# A helical minibinder against an Epilithonimonas LuxR-type domain

The starting design was a 64-residue minibinder with two helices joined by a loop, modelled against an HTH luxR-type domain-containing protein from Epilithonimonas.

Target: MIFVLKKIRYTEFKINEVMQDVVLSQDVLSVDSYEEIISLARDNSSEFLFRFKEYYPSFIDKLLEIEPKLKTSELTFCAYLKLNFSTKDIATYTFVTPKAVQNRKNRIRKKLSIDSNIDIYVWFNNIK

Starting binder: MSRNEKIIRIIEIIIDILQDIMASINSRRGDKEDKEASKLIEIIREMQIYLLKIRKKLKEEEQQ

Co-folded model of the target and the binder:
């Protein structure tokens, strides 16, 4: 009994230590906010970017630090990438071709000075 | 930390890892259509939603 209790306490201590050291990519949204933002993205809603900025202000601020002249349409596109929507998803939701989405990815890479060796989804996922 | 706070923190870490996994899936397929990869990403997104629902319930219990 005492040995098992000591093992349980040690395990809890190690878990707490690891949890304190983990840095999350961003603040975790409420489920209602997350479901709303995903739905707005899928619907190509004109409210999508406004609500996205409200929920992910650190991400938007970081992009504007890198390139202050990013347009609303460009920020909207970055938001789709941050949410891990594929080329096909974005094309479907925004009523353009997959080729047009690929061209947008290339233009955004250049504007944000993303190294050609770094994947665009990985790059956006690392923005905090 | 209370037990609920510990579980909430673990949930948040899992959600963050799942986001990294979705980014890696999109990285590996690039711009190519991959229906199985698309299905996997949407399953992972539903897992995140489910975890967020559990987190909400745990927070509501702690508020009581």
């Amino acid at each position: 009994m005492i040995f098992v209790l000591k093992k349980i306490r040690y395990t809890e201590f190690k878990i707490n230590e690891v949890m304190q050291d983990v840095v999350l990519s961003q603040d975790v949204l409420s489920v209602d906010s997350y479901e709303e933002i995903i739905s707005l993205a899928r619907d190509n809603s004109s409210e999508f970017l406004f609500r996205f900025k409200e929920y992910y202000p650190s991400f938007i601020d970081k992009l504007l630090e890198i390139e202050p002249k990013l347009k609303t349409s460009e920020l909207t596109f970055c938001a789709y990438l941050k949410l891990n929507f594929s080329t096909k998803d974005i094309a479907t939701y925004t009523f353009v071709t997959p080729k047009a989405v690929q061209n947008r990815k290339n233009r955004i890479r250049k504007k944000l000075s993303i190294d050609s060796n770094i994947d665009i989804y990985v790059w956006f996922n690392n923005i905090k | 930390m209370s037990r609920n706070e510990k579980i909430i923190r673990i949930i948040e870490i899992i959600i963050d890892i799942l986001q990294d996994i979705m980014a890696s899936i999109n990285s590996r397929r690039g711009d190519k259509e991959d229906k199985e990869a698309s299905k996997l990403i949407e399953i992972i997104r539903e897992m995140q939603i489910y975890l967020l629902k559990i987190r909400k319930k745990l927070k509501e219990e702690e508020q009581q």

Helix 1 ran from target M19 and V22, past S25 and N84, to Y121 and N125. The loop reached target T87, K88 and K105. Helix 2 came back across target R42, Y34 and V31.

All structures and binding outcomes here were computed, and none was measured. Each mutant was made from and compared with the reference, meaning the best design so far. Residues belong to the binder unless marked as the target's.

## Along the two helices

With K6M/A23E/R29K, predicted affinity fell. M6 lost the lysine's contact with target M19, and the neighbouring R9 and I10 lost interactions there too. E23 hydrogen-bonded to target N125 but no longer lay against target Y121, while K29 found no stable partner. The loosened start of helix 1 may have outweighed the new contacts, though no single edit could be blamed.

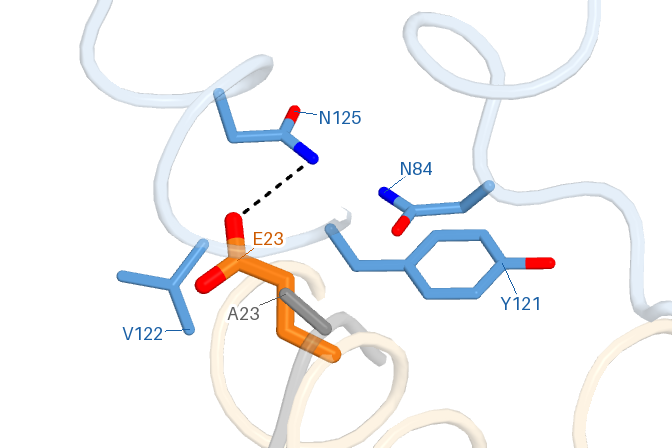
A23E near target N84, Y121, V122 and N125, with the old side chain gray, the new one orange and target residues blue. In every panel, a dashed line is a polar contact in that particular model; a bond that most other predictions lack is treated as absent in the text.

The consequence of I15Q/R45K/I49A for predicted binding was a large loss. No reliable pose emerged. I15 had only grazed the target, but R45 had lain against target Y34, I38 and F85 and bonded to the L83 backbone, and I49 had covered target Y34 and E35. Lysine lacks arginine's flat guanidinium group and alanine buries little surface, so helix 2 plausibly lost its footing.

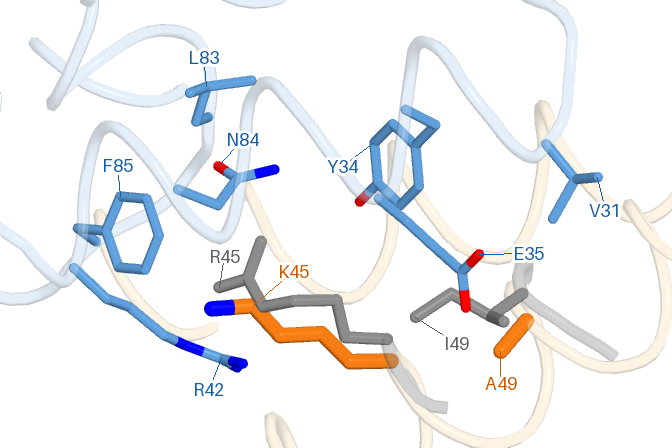
R45K and I49A laid onto the reference pose, near target Y34, E35, L83 and F85.

The Q19N mutant was predicted to bind better and became the reference. Position 19, in helix 1, kept its backbone hydrogen bond to target N84. The backbone of A23 now bonded to that residue too, and D31 settled against target T87. Perhaps the shorter amide let the helix seat more closely.

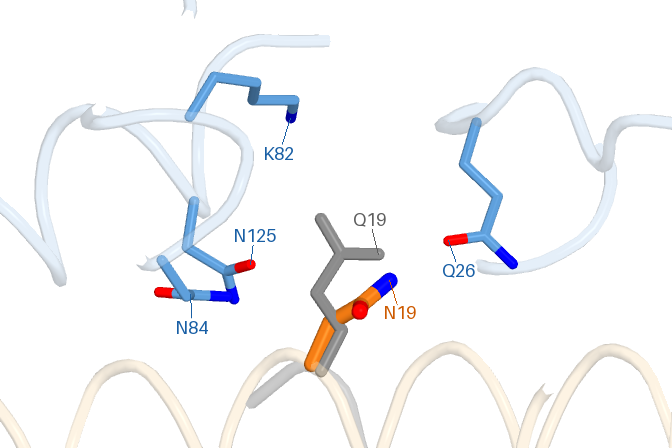
Q19N among target Q26, K82, N84 and N125.

As for E12N/I13T/K53R, the binder ended up far worse in predicted binding. The pose shifted. I13 had sat against target M19 and V22, whereas the smaller, more polar threonine only brushed target I15 and V18. N12 moved from target V28 to Q26, and R53 traded target V31 for a salt bridge with E35. Losing a hydrophobic anchor in helix 1 was one possible cause.

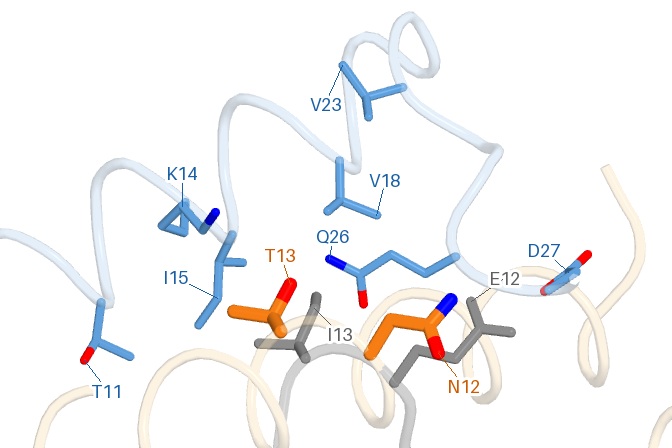
I13T and E12N with target I15, V18, V23 and Q26.

The N19E/D31F/R45Q edits severely compromised predicted affinity, leaving no trustworthy pose. In the loop, D31 had hydrogen-bonded to target T87 and paired with K105, which phenylalanine cannot do. Glutamine shortened the side chain that had reached the backbone of target L83 and N84, and E19 brought a charge close to target N84. Any of these could have contributed.

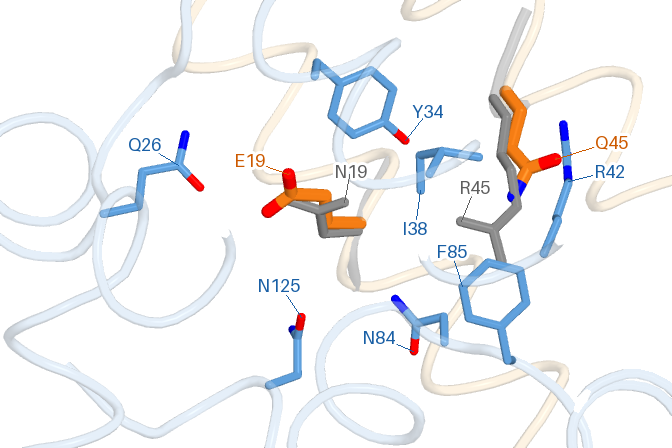
R45Q and N19E laid onto the reference pose, near target R42, N84, F85 and N125.

## Around target V28 and V31

When the binder carried K53R alone, its predicted affinity held steady, and the reference stayed. This helix 2 position again exchanged contact with target V31 for a salt bridge to E35, apparently an even trade. That pointed toward the helix 1 edits as the trouble in E12N/I13T/K53R.

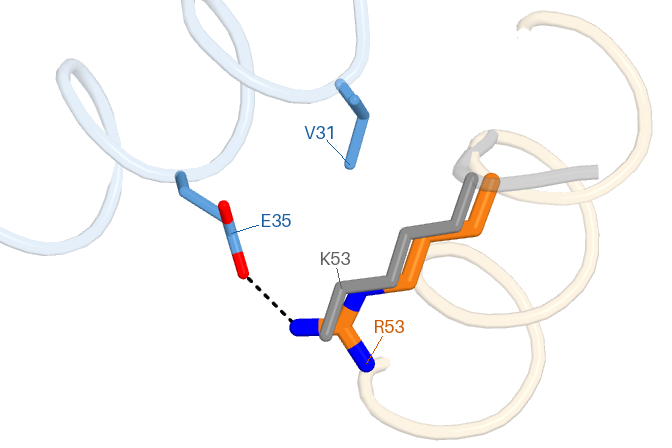
K53R beside target V31 and E35.

With K56R, predicted affinity also stayed where it was, so the edit was not kept. Near the end of helix 2, lysine had only skimmed target V31 and D32. Arginine rested against the former and formed a salt bridge with the latter, but such pairs at an interface edge often compete poorly with water.

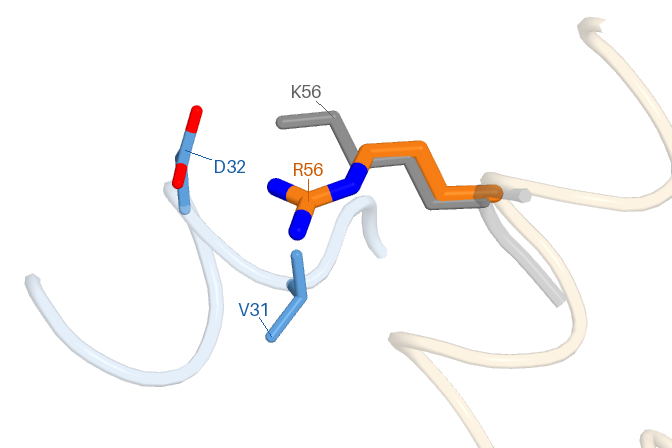
K56R beside target V31 and D32.

R55F brought a large loss in predicted binding. Arginine had lain against target V28, whereas phenylalanine made no lasting contact. The pose moved, and R9, E12 and I13 came away from target M19, V28 and V22, respectively. A rigid ring apparently could not replace the long, flexible side chain, and the effect spread to the other helix.

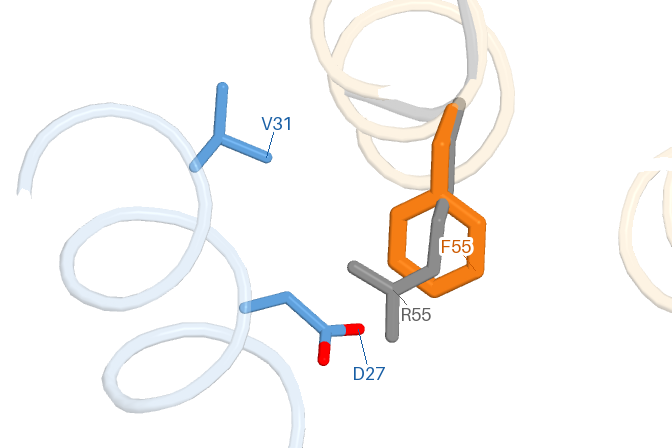
R55F near target D27 and V31, with the old binder laid onto the new pose.

The E12I mutant was predicted to bind about as well and was not carried forward. Isoleucine turned from target V28 to V22, a reasonable hydrophobic partner. D16 gained a salt bridge to target K128, while R55 left target V28 for the L29 backbone. Position 12 evidently did not need its charge.

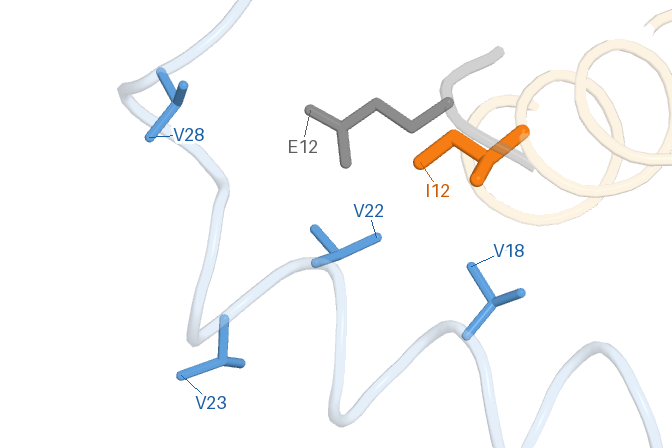
E12I among target V18, V22, V23 and V28.

## The length of helix 1 and its neighbours

As for R9D/N26D/L52V, predicted binding ended up far worse, and the complex could not be placed with confidence. R9 had contacted target M19, N26 the target's N84 backbone and Y121, and L52 target V31 and Y34. Aspartate lacks both arginine's reach and asparagine's donor group, and valine is shorter than leucine, so several sites may have weakened together.

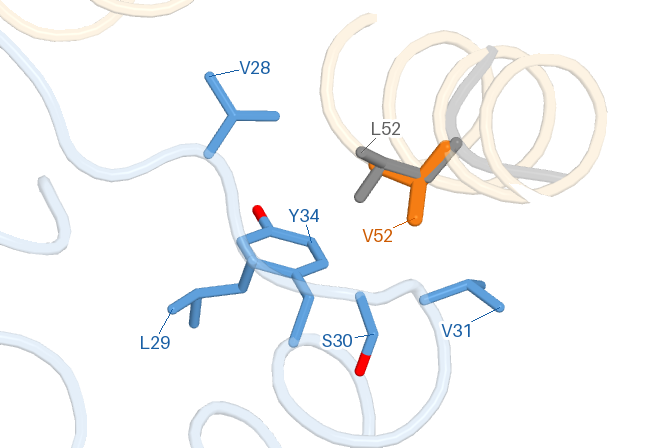
L52V laid onto the reference pose, near target V28, V31 and Y34.

The D20S/S27A/I41V edits boosted predicted affinity, and this mutant became the reference. S20 preserved the hydrogen bond to target N125 without a charge. A27 gave up its hydrogen bond to target D119 but stayed against it, and V41 in helix 2 remained marginal to target N84. The contacts did not explain the gain. Less buried charge or alanine's preference for helices might have helped, but no edit was tested alone.

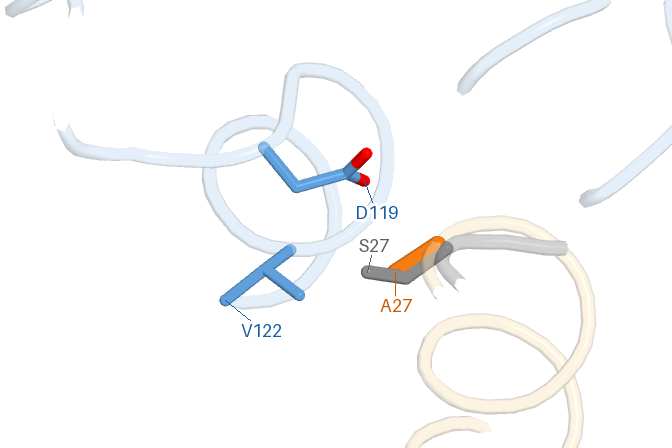
S27A beside target D119 and V122.

Once the binder carried R9A, its predicted affinity fell. Arginine had lain along target M19 and hydrogen-bonded to the backbone of M19 and V22, and alanine did neither. The pose shifted, and D16 left target L24 and S25 for K128. R9 therefore seemed to help hold helix 1 in register.

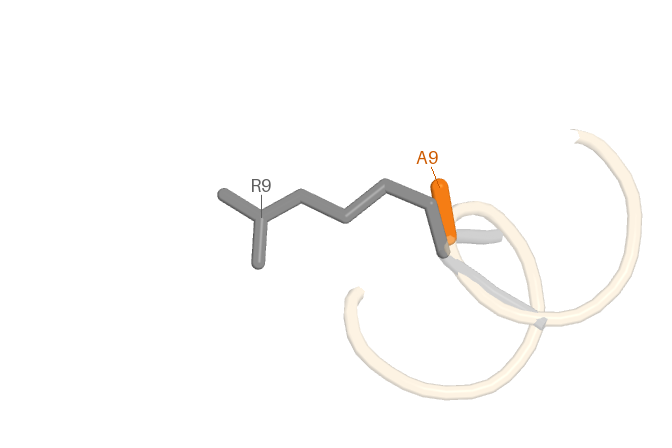
R9A with the old binder laid onto the new pose and no target residue close enough to draw.

With A23H/D31S/V41Q, predicted affinity fell steeply. H23 still met target Y121 and N125, but the backbone bonds from positions 19 and 23 to target N84 disappeared. S31 touched target T87 without the hydrogen bond or the salt bridge to target K105, and Q41 stayed peripheral. Crowding at 23 and the lost loop charge were both plausible causes.

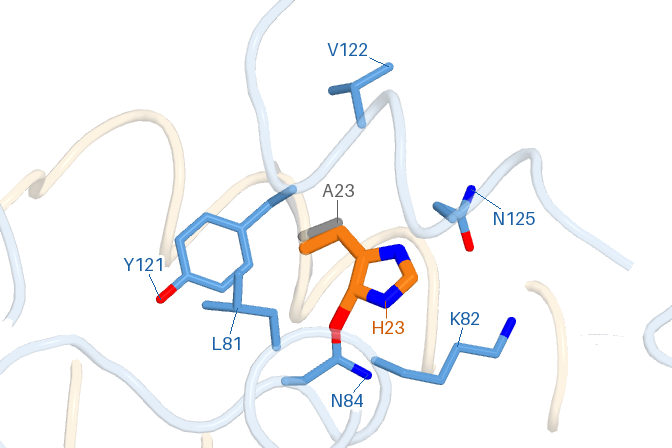
A23H among target N84, Y121, V122 and N125.

E12D/N26E/E42P produced a large loss in predicted binding. D12 scarcely reached target V28. E26 stayed near target N84 and Y121 but lost the bond to the N84 backbone. P42 removed the salt bridge to target R42, and proline may also have distorted helix 2. Farther off, D16 lost its hydrogen bonds to target S25.

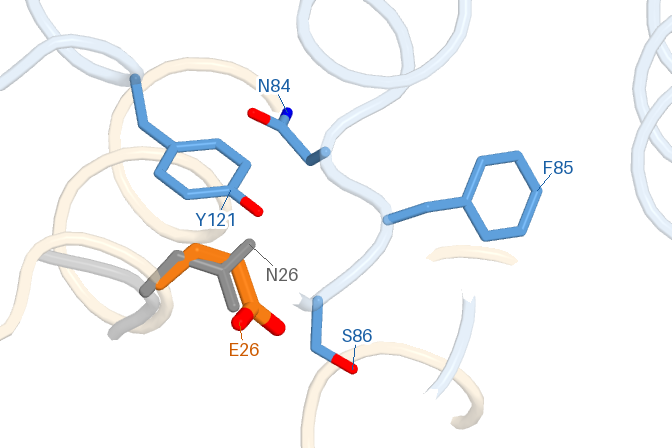
N26E among target N84, F85, S86 and Y121.

The A23V/E33I/V41T mutant was predicted to bind worse. V23 added contact with target V122, I33 in the loop spread over target T87, K88 and P98, and T41 had no consistent partner. However, the backbone bonds from 19 and 23 to target N84 went, as did the S20 bond to target N125, although N19 found other bonds to both. As with histidine, extra bulk at 23 may have disturbed a close fit.

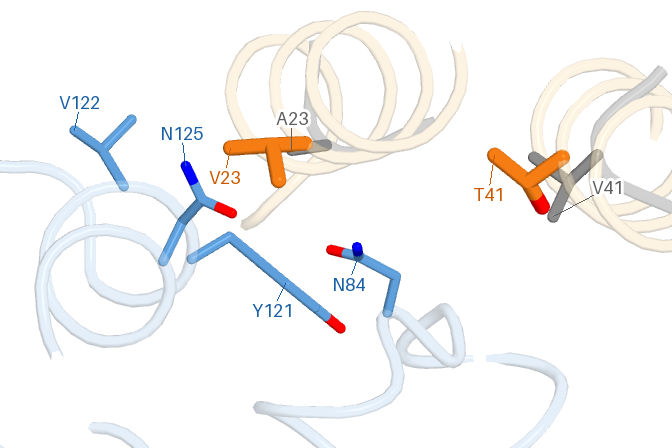
A23V and V41T near target N84, Y121, V122 and N125.

## Contacts on both helices

As for R9I/M22T/I49Y, predicted binding was far worse, with no dependable pose. Isoleucine could not supply R9's hydrogen bonds, consistent with R9A. Threonine shortened the side chain that had covered target N84, and tyrosine may have been too large where I49 had met target Y34 and E35.

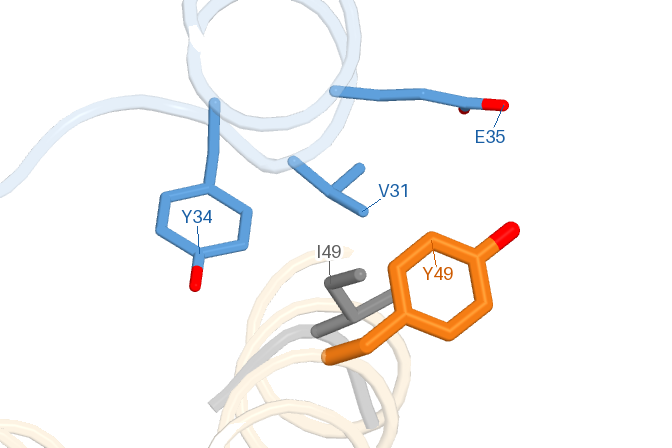
I49Y on the reference pose, near target V31, Y34 and E35.

The R55Y edit compromised predicted affinity. Like phenylalanine, tyrosine lost the contact with target V28 and the pose shifted. R45 gained contact with target Y34 and I38, but R9 left target M19. Both aromatic edits thus suggested that position 55 helped set the binder's overall placement.

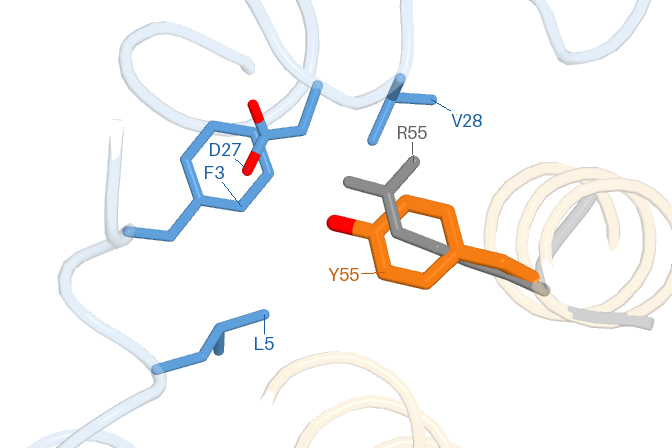
R55Y near target F3, L5, D27 and V28, with the old binder laid onto the new pose.

When the binder carried K6T/N26I/K53V, its predicted affinity fell sharply. It adopted a different pose. T6 lost target N16 and M19, and V53 moved from target V31 to target L29 and Y55. I26 remained against target N84 and Y121 but could not donate a side-chain hydrogen bond, a shortcoming shared with aspartate and glutamate there.

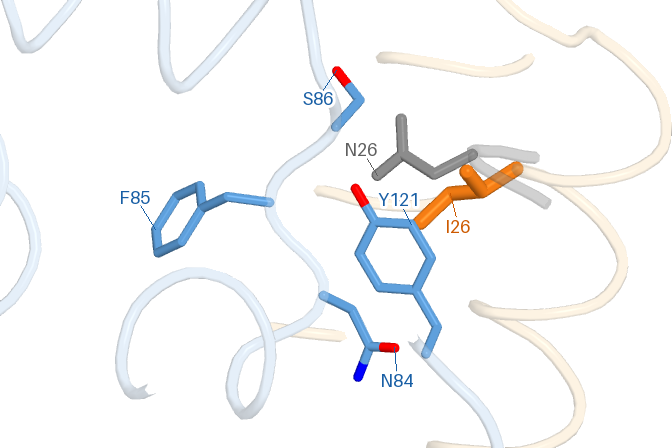
N26I among target N84, F85, S86 and Y121.

## The final interface

The best design carried Q19N/D20S/S27A/I41V. It was predicted to bind far better than the start, with a confidently modelled interface.

Final binder: MSRNEKIIRIIEIIIDILNSIMASINARRGDKEDKEASKLVEIIREMQIYLLKIRKKLKEEEQQ

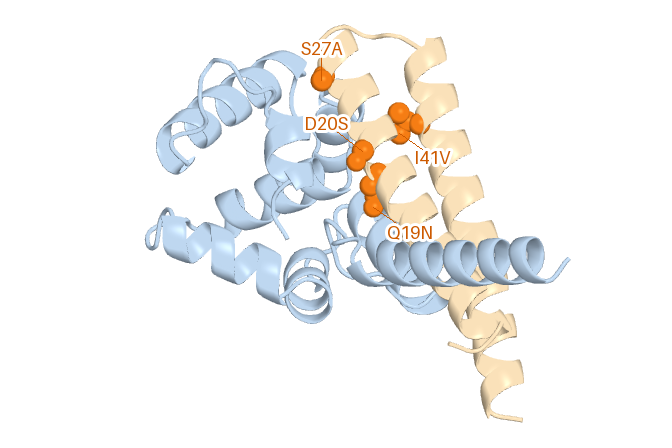
The final complex, with the target pale blue, the binder pale orange and side chains differing from the start as orange spheres.

The predictions favored long, flexible side chains at 9 and 55, with arginine bonding to the backbone of target M19 and V22 and resting against target V28. Around target N84, Y121 and N125, they favored compact residues. Asparagine at 19 helped on its own, while S20 and A27 were supported only alongside V41.

Evidence from combined edits was less certain, but favored alanine at 23, a hydrogen-bond donor at 26, aliphatic side chains at 13, 49 and 52, arginine at 45, and acids at 31 and 42 facing target K105 and R42. Positions 12, 53 and 56 tolerated E12I, K53R and K56R without gain. The changes to avoid, on these predictions, were truncating R9, placing an aromatic ring at 55, and probably adding bulk at 23 or proline within helix 2.